Designing a nanobody against a PemK-like protein

Our target was a PemK-like protein from Acidithiobacillus: MNIERMDPGDVVYGPFPAKVIKDATKMNHYCLVLSVDRDSGLFLAAIGTSNHIDSSPLPTELLVSRQEDIRKAKLKKPTRFDVSEMAWLSADVFVECGNIRFSQKLIYGFFKSCKAAGLLKEEEYD

The starting nanobody, numbered sequentially along its chain, was: QVQLQESGGGLVQAGGSLRLSCVASGRLSPDYPWVWFRQAPGKERKFVAAILGIFIIYAESVKGRFTISRDNAKNTVHLQMNSLKPEDTAVYYCHSDDYDSDDGYWGKGTQVTVSS

Co-folded model of the target and the binder:
């Protein structure tokens, strides 16, 4: 897809590097868009998986498991996005699916997982 | 107890611009997101834009027109609203959540009215 159409909170489908995923045998995954760099044509992707969906998500993970949320995000099944397993990827080999911006719960979950993964720099506290 | 206060609302012609501000009375951690919501009469409250560090999210209906920004030194978040449309008419609320609270911190709201 075109990088100009891509935004944080998008759900996209495409190839994710196997070296980042210890147990992944598939080339293509649903991914959550964390950030977009339009100058480079790259986006920061968190991998999605349907494995161990009954387990509580780790603090670095965003779980989309309610049927209404799955449908609105245009996922095929319950999906766990692991923000700790991320890569900068080219948008041109990905397909647009949906997004998680329709839900306040998922938006706050997005930020919580990013914070837990250490993607935030501390600001002035004083 | 943190209190949030919105300002900058008003009446504007379609195609015009407004800049909303939200000021916190106490210091919020940089780890807490700031979120703008809006609520039109008789409608449910809807997400508009959110910021946490480098991560920014917009609702599809405002993408390309609205810009959220944060000034940590002034404990303030801004929402620059350009190319305003009548469907943007709503009370705009500022919210921040420490992730442990059911309610988080809400402002009282500021009215934005866009006339054609």
């Amino acid at each position: 897809m075109n990088i100009e159409r891509m935004d944080p909170g998008d759900v996209v489908y495409g190839p994710f590097p196997a070296k980042v995923i210890k147990d992944a045998t598939k080339m293509n995954h649903y991914c959550l868009v964390l950030s977009v760099d339009r100058d480079s044509g790259l986006f920061l992707a968190a991998i999605g998986t349907s494995n161990h969906i009954d387990s509580s998500p780790l603090p670095t993970e965003l779980l989309v498991s309610r049927q209404e949320d799955i449908r609105k995000a245009k996922l095929k099944k319950p999906t766990r996005f692991d923000v700790s397993e991320m890569a900068w990827l080219s948008a041109d080999v990905f397909v647009e699916c949906g997004n998680i911006r329709f839900s306040q719960k998922l938006i706050y979950g997005f930020f919580k997982s990013c914070k837990a993964a250490g993607l935030l720099k501390e600001e002035e506290y004083d | 107890q943190v209190q949030l206060q919105e300002s900058g609302g008003g009446l504007v012609q379609a195609g015009g611009s407004l800049r909303l501000s939200c000021v916190a009375s106490g210091r919020l951690s940089p780890d807490y997101p700031w979120v703008w919501f809006r609520q039109a009469p008789g409608k449910e409250r809807k997400f508009v834009a959110a910021i946490l560090g480098i991560f920014i999210i917009y609702a599809e209906s405002v993408k390309g027109r609205f810009t959220i920004s944060r000034d940590n030194a002034k404990n303030t978040v801004h929402l620059q609203m350009n190319s305003l449309k009548p469907e943007d008419t709503a009370v705009y609320y500022c919210h921040s959540d420490d992730y442990d609270s059911d309610d988080g911190y809400w402002g009282k709201g500021t009215q934005v009215t866009v006339s054609s």

Nothing here was measured; every structure and every effect on binding is a prediction.

Here's what S29D+P30S+I56P did to this binder: it lowered predicted affinity. In the binder's CDR1, Ser29 had made no lasting contact and Pro30 had only grazed the target's Tyr125, while Ile56 in CDR2 had just brushed the target's Pro8. Yet the candidate could not be placed reliably on the target. Such faint contacts hardly explain that, though removing one proline and adding another may have disturbed the backbone. The starting design remained the running best.

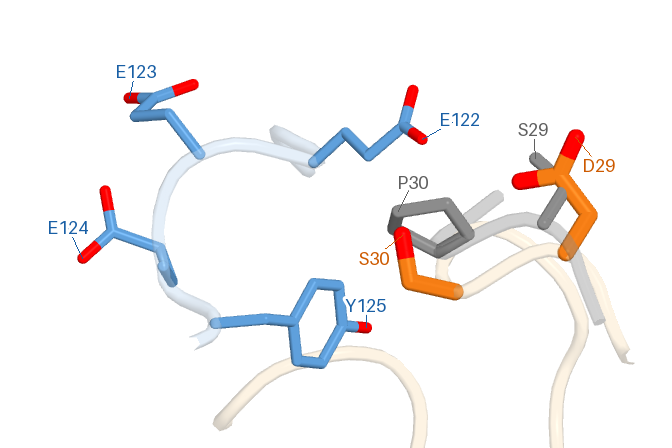
P30S and S29D near target residues Glu122 to Tyr125, with old side chains in gray, new ones in orange and the target's residues in blue. Here and below, any dashes link polar atoms that lie close in one sampled model; a bond that most other predictions lack is treated as absent in the text.

Now, when it came to D31I+I51S+H95F, predicted binding got far worse. The binder's Asp31, in CDR1, had formed a salt bridge with the target's Lys115, and His95, in CDR3, had hydrogen-bonded to the target's Tyr108. Neither new side chain could make those bonds. Ile51, in CDR2, had only skimmed the target's Phe111, but may have supported the nanobody's own fold. No dependable complex emerged, and any of these substitutions could have been responsible. None was kept.

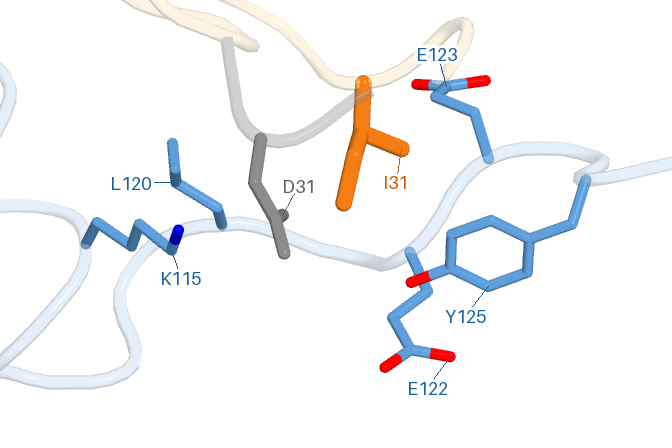
D31I laid onto the earlier design's pose, near the target's Lys115, Leu120 and Tyr125.

Next under evaluation was R27Q+I57A+D97E, and the result was a looser predicted binder than the running best. The binder's Arg27 in CDR1 had rested against the target's Tyr125, Asp97 in CDR3 against its Tyr108, and Ile57 in CDR2 against its Arg101, Phe110 and Phe111. Alanine was probably too short to cover those aromatic rings, but with an uncertain binding position and three simultaneous substitutions, that was only an inference. The starting design stayed.

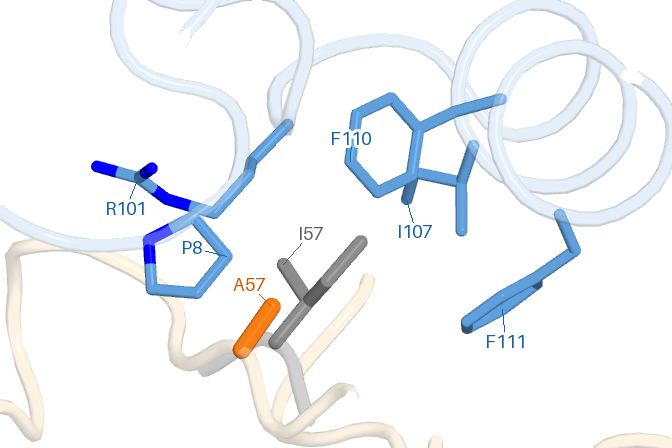
I57A beside the target's Pro8, Arg101, Ile107, Phe110 and Phe111.

P30K+I51V+I57M on the target: a probable improvement, by prediction. The binder's Met57 kept the contacts of isoleucine and also reached the target's Pro8 and Ile107. Lys30 lay against the target's Glu123 and Tyr125, bringing a positive charge toward an acidic tail, while Val51 stayed as marginal as its predecessor. Elsewhere, the binder's His95 gained a backbone hydrogen bond to the target's Tyr108. On the other hand, its Glu60 lost a salt bridge to the target's Arg101, and its Lys63 came near the like charge of the target's Arg38. Fuller hydrophobic contact and better charge matching at the tail plausibly outweighed those costs, though no substitution could be credited alone. This became the running best.

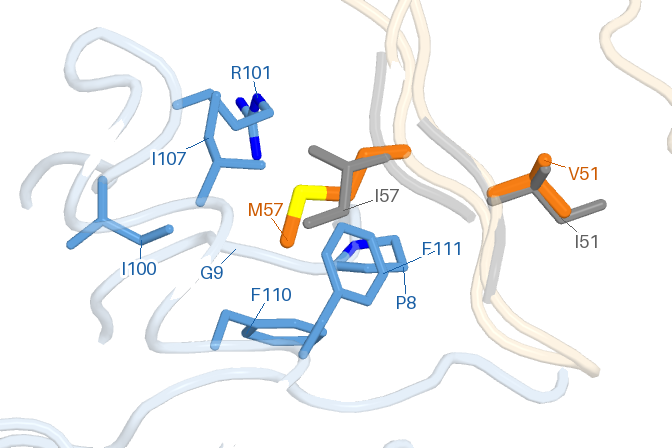
I57M and I51V with the target's Pro8, Arg101, Ile107, Phe110 and Phe111.

Here's what A50F did: it sharply lowered predicted affinity. The binder's Ala50, in CDR2, had sat against the target's Phe111, and phenylalanine extended to Ile107 and Phe110 as well. But the binder's Phe55 lost its own contact with Phe111, and His95 lost its backbone hydrogen bond to the target's Tyr108. The ring seemed to crowd a space that suited a methyl group, touching more of the target at its neighbors' expense. Alanine was retained.

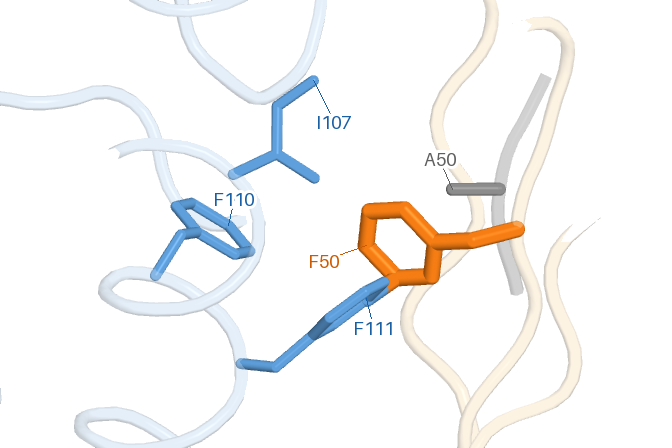
A50F beside the target's Ile107, Phe110 and Phe111.

When it came to D31I+Y58M+Y99I, modelled binding got worse. The binder's Ile31 gave up the salt bridge to the target's Lys115 and leaned on Tyr125 instead. In CDR3, Tyr99 had contacted the target's Lys112, and Ile99 added Phe111 and Lys115. In CDR2, Met58 made a backbone hydrogen bond to the target's Arg101, which Tyr58 had only brushed. The binder's Lys63 gained a hydrogen bond to the backbone of the target's Arg5, but Lys30 left the target's Glu123 and His95 again lost its backbone bond. The missing salt bridge was a reasonable suspect, although it was not tested alone. The candidate was dropped.

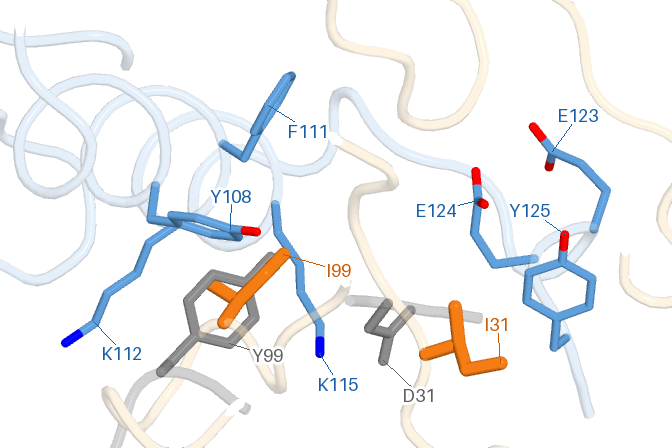
Y99I and D31I with the target's Phe111, Lys112, Lys115 and Tyr125.

It was I54G that was evaluated next, and it gave a tighter predicted binder than the running best. Ile54, in the binder's CDR2, had scarcely reached the target's Leu119, and glycine scarcely reached Lys121. The telling change was next door, where the binder's Gly53 formed a hydrogen bond with the target's Lys121, backbone to backbone. Glycine can adopt angles that isoleucine cannot, and that freedom probably let the loop settle against the target. Although the binder's Lys30 lost contact with the target's Glu123, this became the running best.

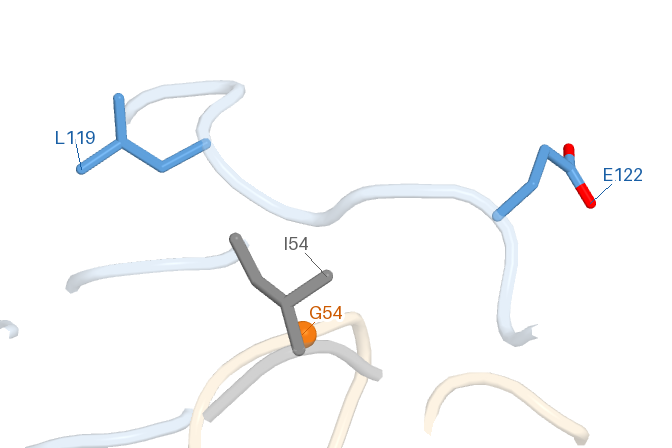
I54G near the target's Leu119 and Glu122.

G53R on the target: a probable impairment, and predicted to be a large one. The backbone of the binder's Gly53 had hydrogen-bonded to the target's Lys121 and Glu123. Arginine spread along target residues Leu120 to Glu123 and still bonded to the backbone of Lys121, but the pairing between the two backbones was gone, as was the bond to Glu123. The binder's Lys63 also lost a hydrogen bond to the backbone of the target's Glu4. Close backbone fit apparently mattered more here than a positive charge near acidic residues. Gly53 stayed.

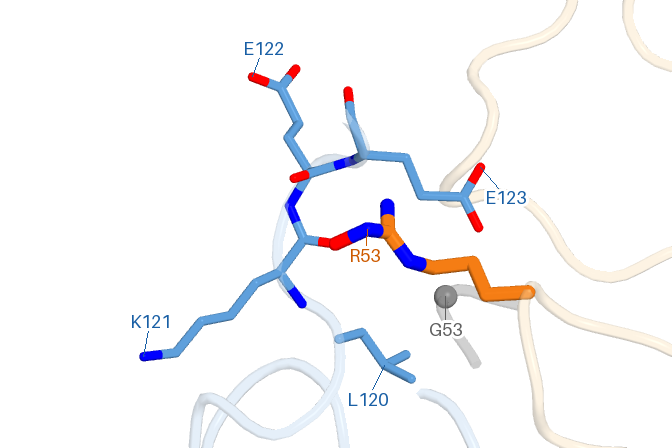
G53R alongside the target's Leu120, Lys121, Glu122 and Glu123.

Here's what L52F did to the binder: it reduced computed affinity. Leu52, in CDR2, had nestled against the target's Phe111 and Leu120. Phenylalanine kept both and added Lys115, but the binder's Phe55 came away from the target's Phe111, and Met57 from its Ile107. As at position 50, extra bulk appeared to displace useful neighbors, and leucine was kept.

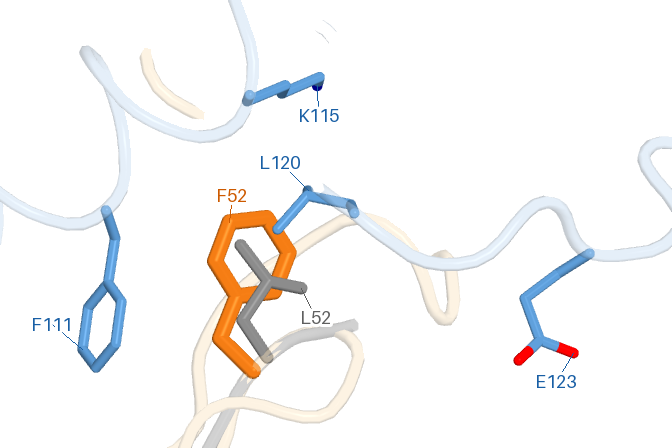
L52F among the target's Phe111, Lys115, Leu120 and Glu123.

Now, with P33A, predicted binding got much worse. The binder's Pro33, in CDR1, had lain against the target's Tyr108 and Phe111, and with alanine there was no convincing placement of the nanobody. A proline ring fits well against aromatic faces and also stiffens its loop, so the substitution may have cost both contact and shape. It was not carried forward.

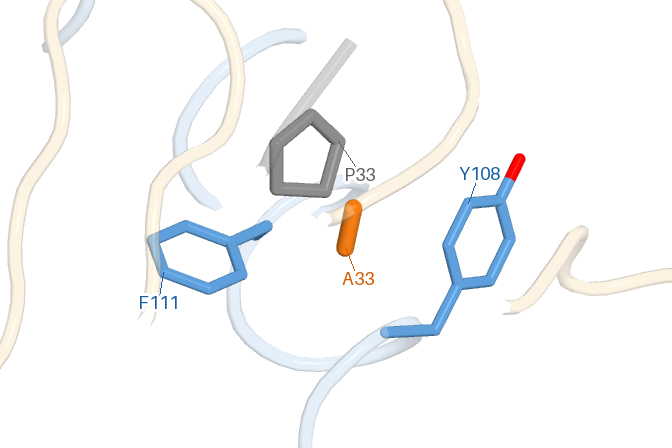
P33A beside the target's Tyr108 and Phe111.

Then A50E+F55E+Y99R was evaluated, and the candidate was predicted to bind far more loosely than the running best. The binder's Phe55, in CDR2, had covered a hydrophobic patch formed by the target's Leu34, Phe110, Phe111, Cys114, Leu119 and Leu120, and Ala50 had also met Phe111. Glutamates there would have to shed water with little compensation, while Arg99 would put a positive charge where tyrosine had touched the target's Lys112. These were likely penalties only, since no trustworthy complex was obtained. The running best held.

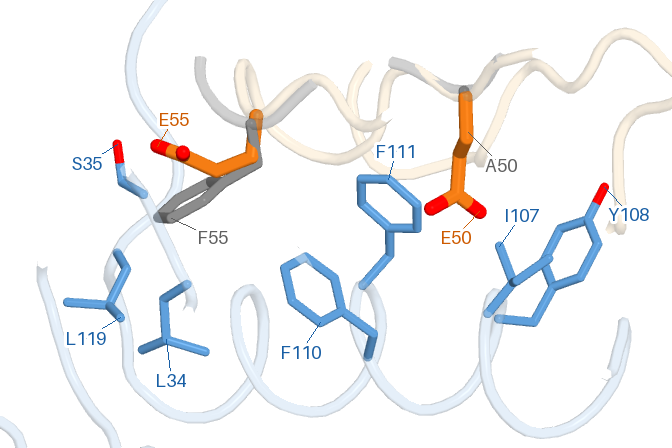
F55E and A50E laid onto the earlier design's pose, near the target's Leu34, Ile107, Phe110, Phe111 and Leu119.

G54L+F55G+Y58R on the target: a probable impairment in modelled binding. The binder's Gly55 made no stable contact, and the nanobody shifted, with Leu54 taking over part of the vacated patch at the target's Cys114, Leu119 and Leu120 and making a backbone hydrogen bond to its Ser35. Arg58 gained a salt bridge to the target's Asp7 but approached its like-charged Arg38. Meanwhile the binder's Asp31 moved from resting on the target's Lys115 to Lys121, Ala50 left the target's Phe111, and Gly53 lost its backbone pairing. The new arrangement seemed not to repay what it displaced, and it was set aside.

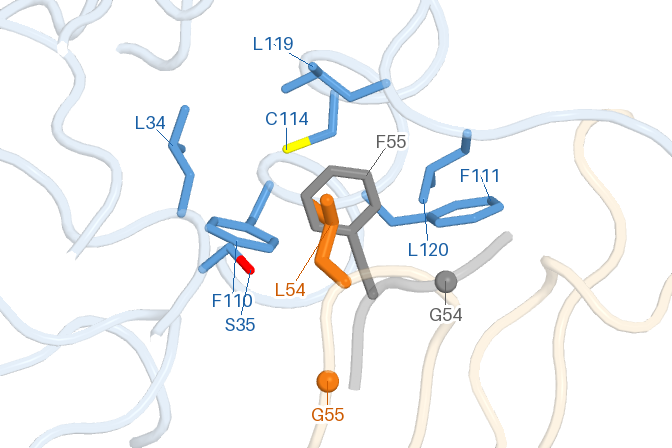
G54L and F55G with the target's Leu34, Ser35, Phe111, Cys114, Leu119 and Leu120.

Here's what Y99F did: it left predicted affinity about the same. The binder's Phe99 still lay against the target's Lys112 and also touched Lys115. That suggested the tyrosine hydroxyl contributed little, with either ring able to rest on the hydrocarbon part of a lysine. The running best kept Tyr99.

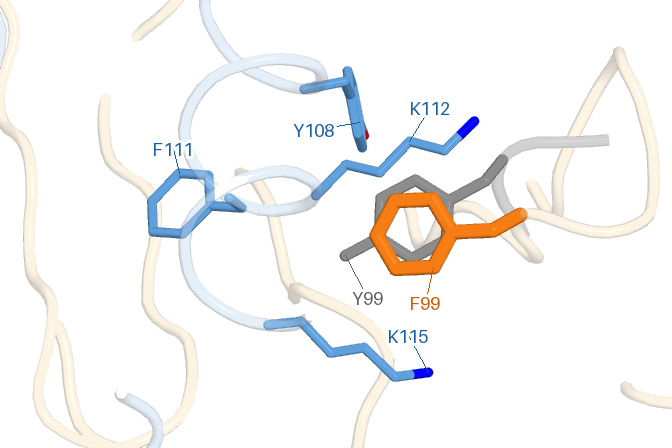
Y99F near the target's Tyr108, Phe111, Lys112 and Lys115.

When it came to V51I+F55L+M57L, predicted binding got better. The binder's position 51 returned to isoleucine and still only grazed the target's Phe111. Leu57 touched the same target residues as methionine had. Leu55 touched less than phenylalanine, retaining the target's Phe111, Cys114 and Leu120. Over in CDR3, however, the binder's Tyr99 reached the target's Phe111, and Asp100 formed a salt bridge with its Lys112. Perhaps the leucines let the whole nanobody seat more snugly while keeping the patch covered, although their separate effects were unknown. All three substitutions were carried forward.

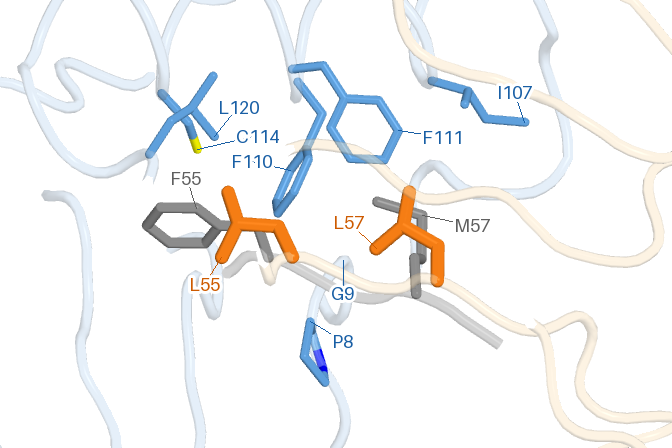
M57L and F55L with the target's Pro8, Ile107, Phe110, Phe111, Cys114 and Leu120.

It was P33T+L55P+D97R that came under evaluation next, and it gave a far looser predicted binder than the running best. The binder's Pro33 and Asp97 had both met the target's Tyr108, and Pro33 and Leu55 its Phe111; afterward, the binding position could not be established. Threonine removed the proline ring, as alanine had earlier, Pro55 may have distorted CDR2, and Arg97 reversed a charge beside a lysine-bearing target helix. The blame could not be divided, and the candidate was discarded.

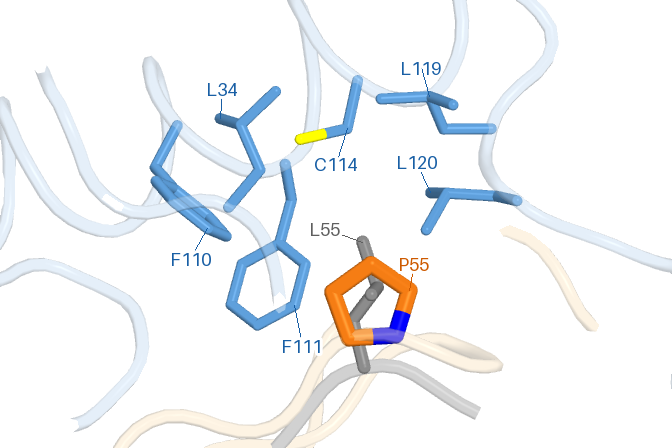
L55P near the target's Leu34, Phe110, Phe111, Cys114, Leu119 and Leu120.

The best design overall was therefore the one produced by V51I+F55L+M57L, which differed from the start by P30K+I54G+F55L+I57L. It was predicted to bind far better than the starting nanobody, with a confidently modelled interface.

Its sequence was: QVQLQESGGGLVQAGGSLRLSCVASGRLSKDYPWVWFRQAPGKERKFVAAILGGLILYAESVKGRFTISRDNAKNTVHLQMNSLKPEDTAVYYCHSDDYDSDDGYWGKGTQVTVSS

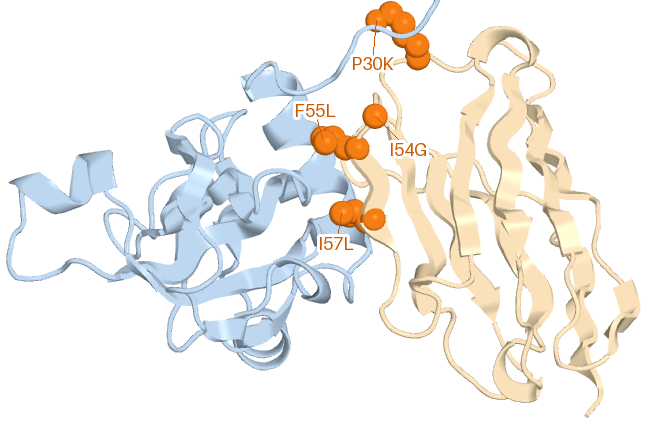
The whole final complex, with the target in pale blue, the binder in pale orange and the side chains that differ from the start as orange spheres.

So what did this target want from a binder? Above all, the predictions favored a closely fitted hydrophobic surface against the target helix bearing Ile107, Tyr108, Phe110 and Phe111. On the binder, that meant proline at 33, a small alanine at 50, leucine at 52, and medium-sized nonpolar side chains at 55 and 57, where leucines did best in combination. They also favored glycines at 53 and 54, with the backbone of Gly53 pairing with that of the target's Lys121.

Around that center, the favored design matched charges: the binder's Lys30 with the target's Glu122, Asp31 with Lys115, Lys63 with Asp7, and Asp100 with Lys112. The binder's His95 hydrogen-bonded to the target's Tyr108, and position 99 accepted tyrosine or phenylalanine. The predictions argued most directly against phenylalanine at binder positions 50 or 52, arginine at 53, and alanine in place of Pro33. Less certainly, because those substitutions came in groups, they argued against losing Asp31 or His95, putting charge into the hydrophobic center, or cutting back the side chains at 55 and 57 to glycine or alanine.